Student: The target is a YcaO domain-containing protein from Amycolatopsis.

Target sequence: MYMTTVALAATEGAPQRRLDSNLVVDLLWALAAPELGIQHLRVVTGPGRIRLVVFSVAADARSGALAGKSLCENAIRSAPQLRGWYVEPGAADRPVARSD

Starting binder: SNPFSSIAIKFKQENFDWVFKALEKNGLKFEEEGELEEIVEVLKKILKKFDDDGSEDKKETVEIVARALEDFIN

This is the structural model for those sequences.
């Protein structure tokens, strides 16, 4: 089981609006391909920002990290409600897992 | 490796299931709409109740999840 976080932001040219978090959750579940292994989603919305916590079953950390990102990139391509949004780069040099 | 686009934290399935059940015992379901701050506060409360004699692996899981969510909120 892997936990990852994904952040979405609205582009400067898009309205700075807050999306309904329930709408985003439903959208993401509708687009979640089974092979992504997504088990749980938590979505928090704010003005021009969407934040996700994603739990997935994956073979390795790379696949676990990509599950949430791939879902969000597909949603941006597929859903008109997310037009003008993009996946923000993750926080550089800020690991939260212990290295064991 | 060094991916800066996202961070993934590995957990044993049993520890993950335990965390979600512990949240339910405190009246929270992770997937329901609500404030992540409330989830973090309950996880911190659970940490304070941990006995050092047992469940070190589960205590670590709760600590890591709480810290990751708190960082994500802030």
């Amino acid at each position: 089981m892997y936990m990852t976080t994904v952040a979405l932001a609205a582009t400067e040219g898009a309205p700075q609006r807050r999306l309904d978090s329930n709408l985003v959750v439903d959208l993401l579940w509708a687009l979640a391909a089974p092979e992504l292994g997504i088990q749980h989603l938590r979505v928090v919305t704010g003005p021009g920002r969407i934040r996700l916590v994603v739990f997935s079953v994956a073979a390795d950390a790379r696949s676990g990290a990509l599950a949430g990102k791939s879902l969000c990139e597909n949603a941006i391509r597929s859903a008109p409600q997310l037009r003008g949004w993009y996946v923000e780069p993750g926080a550089a040099d800020r690991p939260v897992a212990r290295s064991d | 490796s060094n991916p800066f686009s996202s961070i993934a934290i590995k957990f044993k399935q049993e520890n993950f299931d335990w965390v979600f059940k512990a949240l339910e015992k405190n009246g929270l379901k992770f997937e329901e709409e609500g404030e992540l701050e409330e989830i973090v506060e309950v996880l911190k409360k659970i940490l304070k109740k941990f006995d050092d004699d047992g469940s070190e692996d589960k205590k670590e899981t709760v600590e890591i999840v709480a810290r990751a969510l708190e960082d994500f909120i802030n």

Tutor: Every structure and binding effect here comes from a computed prediction, not a laboratory measurement.

Student: How would you classify the binder variant F11V+F20Y?

Tutor: It is predicted to be strongly affinity-enhancing and becomes the baseline. Strand residue Val11 keeps the backbone hydrogen bond to target Met1 but packs against target Phe55 instead of Met3. Helix residue Tyr20 gives up Phe20's packing on target His40 and Phe55. As the binder shifts, its Gln13, Glu33 and Ile64 meet target Met1, Ser21 and Met3, respectively. It may simply seat better, though neither substitution can be credited alone.

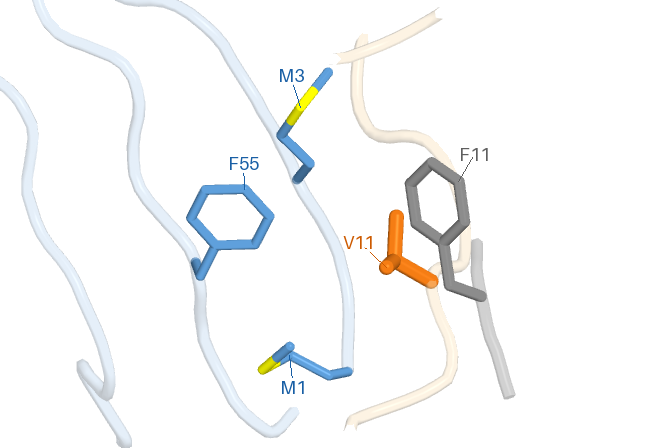
F11V with target Met1, Met3 and Phe55, showing the old side chain in gray, the new in orange and target residues in blue. In every panel, a dashed line is a polar contact in that particular model; the text goes by what most predictions agree on, which may be fewer bonds.

Student: Would I7V+R67E strengthen the grip?

Tutor: No, predicted binding stays roughly where it was, so the baseline stands. Loop residue Ile7 only grazes the target, whereas Val7 makes a backbone hydrogen bond to target Thr4 and packs against Ala91. Helix position 67 has no lasting contact with either charge. The added contacts bring no evident benefit.

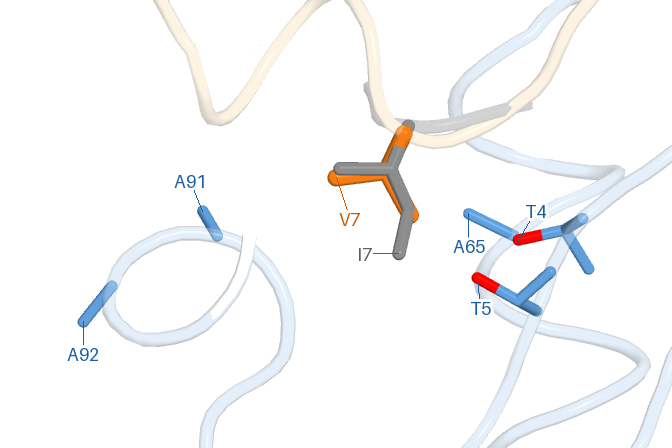
I7V with target Thr4, Thr5, Ala65, Ala91 and Ala92.

Student: What is the binding outcome of F16E+F30I?

Tutor: Predicted binding is severely impaired, with no reliable placement of the binder. In the baseline, helix residue Phe16 rests on target Met1, His40 and Phe55, and loop residue Phe30 on target Arg42 and Phe55. Both rings go at once, and a charge on this largely nonpolar patch is probably costly.

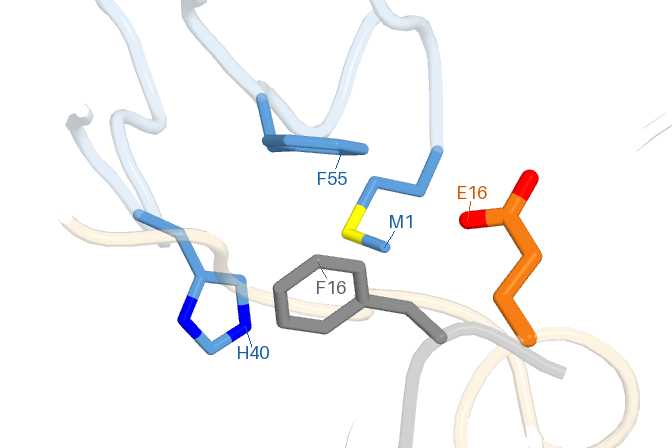
F16E laid onto the earlier design's pose, with target Met1, His40 and Phe55.

Student: Is I9A a gain-of-binding variant?

Tutor: No, it is predicted to be neutral and is not kept. Like Ile9, Ala9 pairs its backbone with that of target Met3. Strand pairing uses main-chain atoms, which may explain why shortening this side chain is tolerated here.

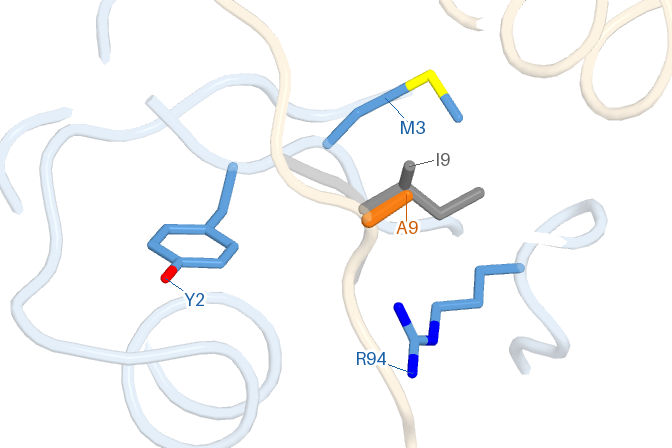
I9A with target Tyr2, Met3 and Arg94.

Student: What do you expect of E31T+E33Y relative to the baseline?

Tutor: Binding is likely much impaired. In this binder loop, Tyr33 trades Glu33's hydrogen bond with target Ser21 for packing on Asn22. Thr31 gains a backbone hydrogen bond to target Arg42, but the pose shifts and binder Phe30 and Glu32 lose theirs. Disturbing that network seems to outweigh removing a negative charge near target Asp20.

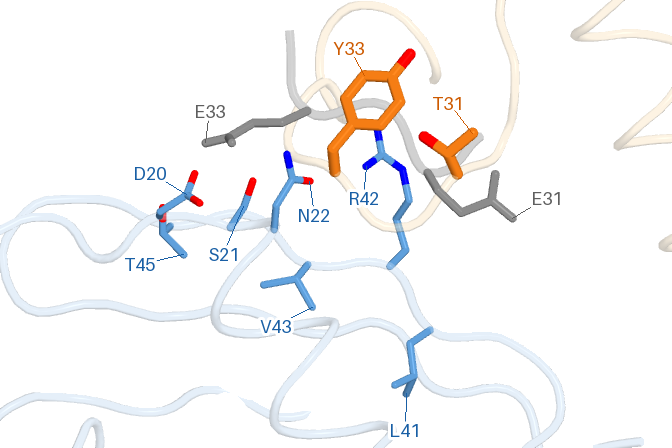
E31T+E33Y with target residues including Asp20, Ser21, Asn22 and Arg42.

Student: Which way does E32Y shift affinity?

Tutor: Sharply downward in the prediction, which finds no trustworthy pose. Binder Glu32 makes a backbone hydrogen bond to target Arg42. Tyrosine could make that bond too, so the contact alone doesn't explain the loss. Perhaps the ring disturbs the loop, or the negative charge matters near arginine.

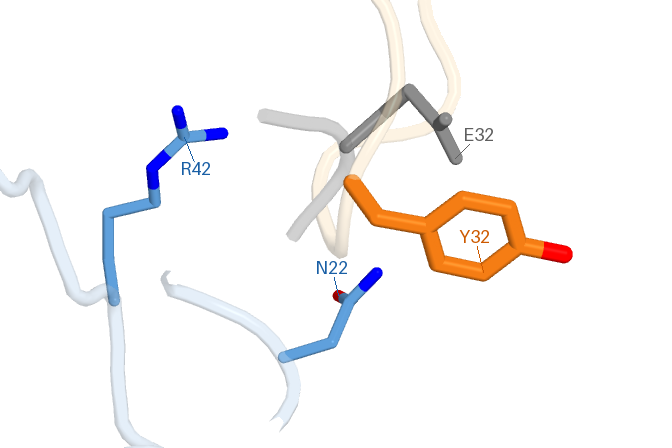
E32Y laid onto the earlier design's pose, with target Asn22 and Arg42.

Student: Is K49E affinity-enhancing, affinity-reducing or neutral?

Tutor: It is predicted to enhance affinity and joins the baseline. Neither Lys49 nor Glu49, in the binder's second helix, keeps any contact with the target. The interface doesn't explain the gain, though reversing the charge might favor the binder's own fold.

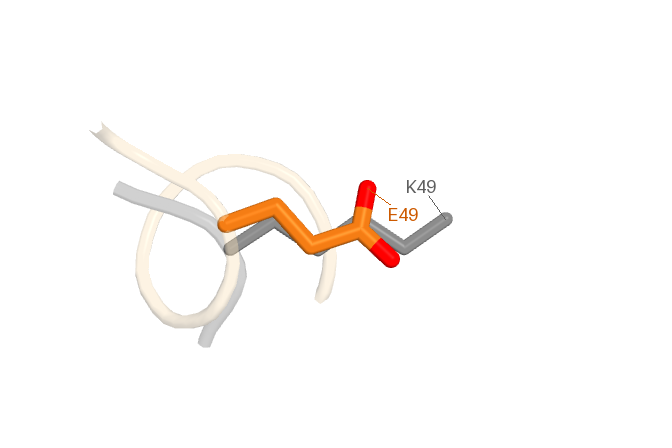
K49E, with no target residue close enough to be drawn.

Student: Would I9A+I64A tighten the hold on the target?

Tutor: No, the modelled grip is far weaker. The binder adopts a different pose, with Ala9 against target Ala97 instead of paired with Met3. In the third helix, Ala64 loses Ile64's packing on that same methionine. Since I9A alone is neutral on the earlier baseline, suspicion falls on I64A or the combination.

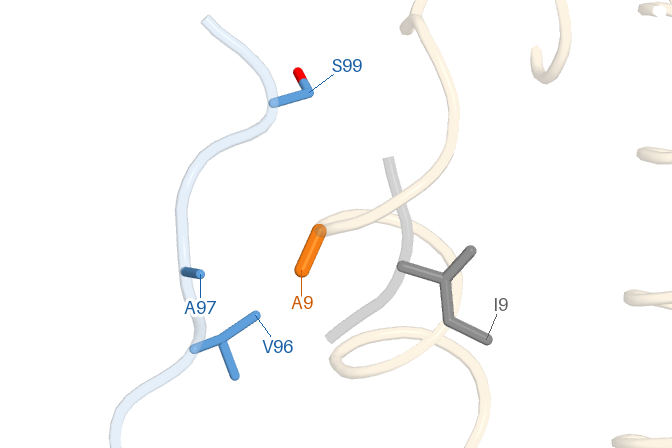
I9A with target Val96, Ala97 and Ser99, with the old binder laid onto the new pose.

Student: How would you characterise V65L+D71S?

Tutor: Predicted binding improves, and this design becomes the baseline. Both positions lie in the third helix. Val65 brushes target Met3 and Phe55, and the longer Leu65 also reaches Val53, still lightly. Binder positions 71 and 72 lose their backbone hydrogen bonds to target Arg51. Leucine may fill the nonpolar space better, but its contribution can't be separated from serine's.

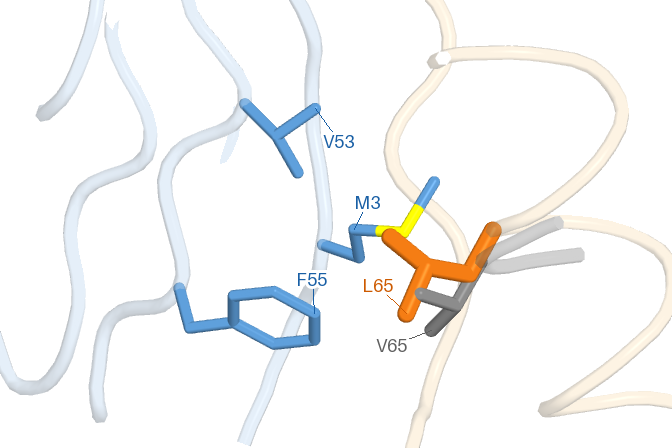
V65L with target Met3, Val53 and Phe55.

Student: Does I64A+R67E count as a gain of binding?

Tutor: No, it is predicted to lose a great deal. Ala64 only skims target Met3, although binder Leu65 now packs there, and Glu67 grazes target Ala97. R67E also appears in a neutral design, while both designs with I64A fare badly. That suggests position 64 needs its nonpolar bulk.

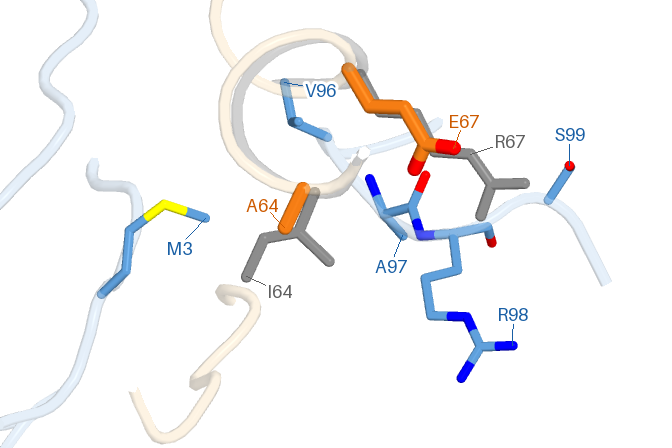
I64A+R67E with target residues including Met3 and Ala97.

Student: How should F4G+F16V compare with the baseline?

Tutor: Binding is likely impaired. Loop position 4 makes no persistent contact before or after. Val16 keeps target Met1 and Phe55 but loses His40, plausibly because it is shorter than phenylalanine. Extra packing by binder Val11 along the target's first strand apparently doesn't compensate.

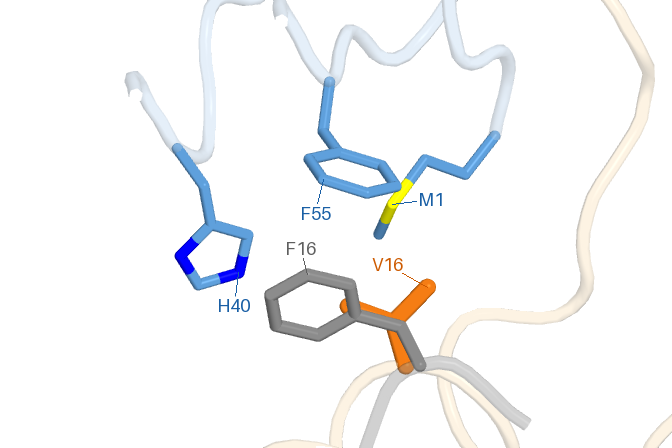
F16V with target Met1, His40 and Phe55.

Student: In which direction does A8V+I9A move affinity?

Tutor: Predicted affinity drops steeply. Loop residue Ala8 nestles among target Tyr2, Ala61, Gly64 and Ala65, whereas Val8 lies against target Val96 in a shifted pose. Binder positions 9 and 11 both lose their strand pairing. Branched valine may fit that niche poorly, though I9A could contribute.

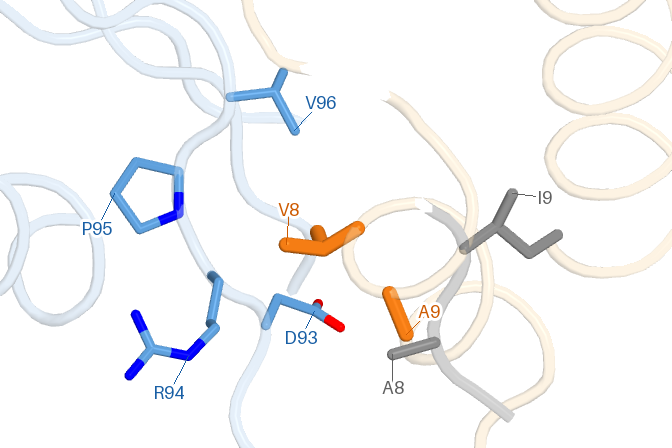
A8V+I9A with target Asp93, Arg94, Pro95 and Val96, with the old binder laid onto the new pose.

Student: How do you classify F4N+F16V?

Tutor: As strongly affinity-reducing, by prediction. Val16 retains only target Phe55, and binder Glu33 loses its backbone hydrogen bond to target Arg42. Asn4 has no stable target contact, so its part in the larger drop than with Gly4 is presumably indirect.

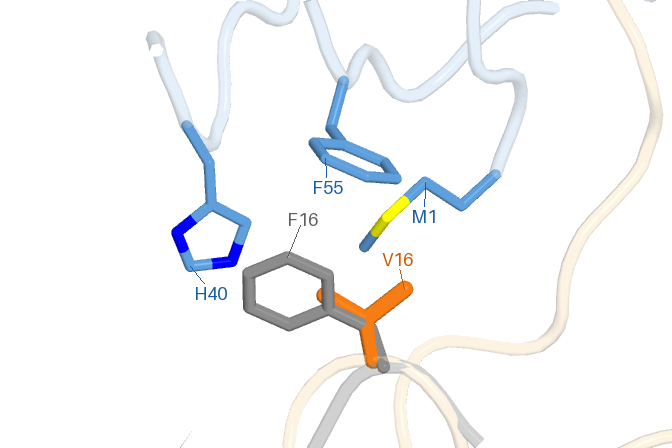
F16V with target Met1, His40 and Phe55.

Student: Would S6D+A8V strengthen binding?

Tutor: No, it is expected to weaken the grip greatly. Loop residue Asp6 grazes target Thr5 instead of Ala65, Ala92 and Asp93. Val8 keeps target Ala61 and gains Thr4, but leaves Tyr2, Gly64 and Ala65. The pose shifts, taking binder Val11 off target Phe55 and Ile64 off Met3. Crowding at position 8 again fits, although aspartate might also be repelled by target Asp93.

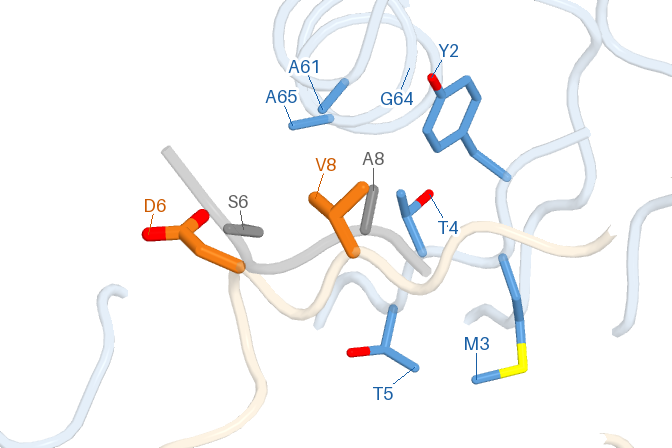
S6D+A8V with target residues including Tyr2, Thr4, Thr5, Ala61, Gly64 and Ala65.

Student: What is the outcome of F16V alone?

Tutor: Impaired binding is predicted. Val16 again touches target Met1 and Phe55 but misses His40, and a new hydrogen bond from binder Tyr20 to that histidine doesn't make up for it. This isolates a cost of replacing Phe16, probably because its ring spans all three residues. The drop resembles that of F4G+F16V, suggesting Gly4 adds little harm.

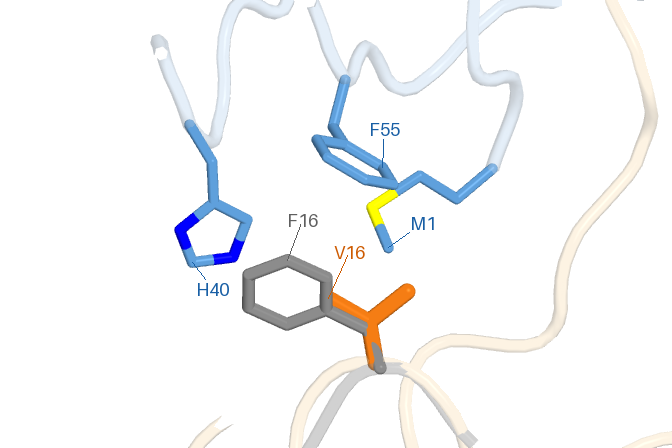
F16V with target Met1, His40 and Phe55.

Student: Should A8L+N74D be considered a gain-of-binding variant?

Tutor: No, it loses predicted binding. Leu8 keeps target Tyr2, Ala61 and Ala65 but loses Gly64. At the binder's C-terminus, Asn74 only brushes target Arg49, while Asp74 forms salt bridges with Arg49 and Arg51. These look favorable, so the larger residue at position 8 is the likelier cause, though it isn't isolated.

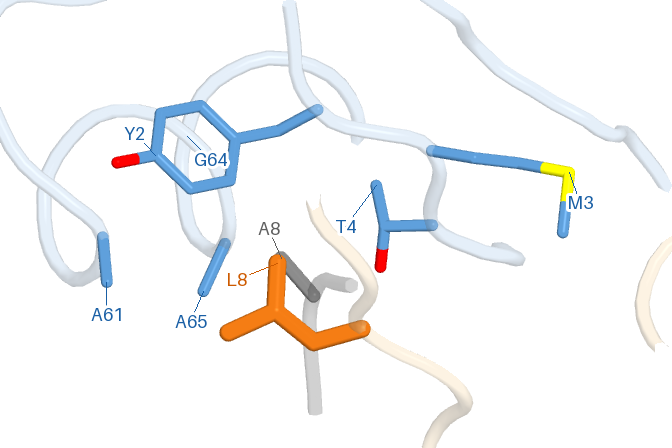
A8L with target Tyr2, Met3, Thr4, Ala61, Gly64 and Ala65.

Student: Which design is best overall?

Tutor: The one carrying F11V+F20Y+K49E+V65L+D71S, which is predicted to bind far better than the start, with a confidently modelled interface.

Its sequence is: SNPFSSIAIKVKQENFDWVYKALEKNGLKFEEEGELEEIVEVLKKILKEFDDDGSEDKKETVEILARALESFIN

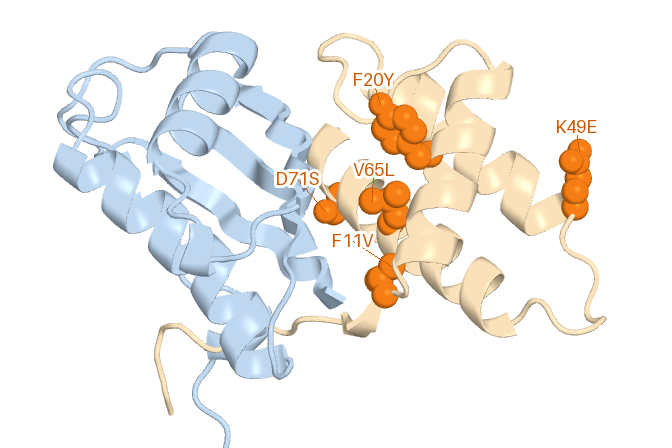
The whole final complex, with the target pale blue, the binder pale orange and side chains that differ from the start as orange spheres.

Student: What does this target want from a binder?

Tutor: The predictions favor a strand whose positions 9 and 11 pair with the backbone of target Met3 and Met1, flanked by nonpolar packing. They favor aromatic Phe16 across target Met1, His40 and Phe55, bulky Ile64 on Met3, and small Ala8 between Tyr2 and the target helix. The best design also packs Val11 and Phe30 on target Phe55, Leu36 on Arg42 and Val44, and Phe72 around Val53. Its Phe30, Glu32 and Glu33 hold target Arg42 through backbone hydrogen bonds.

The predictions argue against shrinking Phe16 or putting tyrosine at position 32. From paired substitutions only, they also discourage enlarging Ala8, trimming Ile64 or altering Glu31 and Glu33 together. Added hydrogen bonds or salt bridges don't by themselves ensure better predicted binding.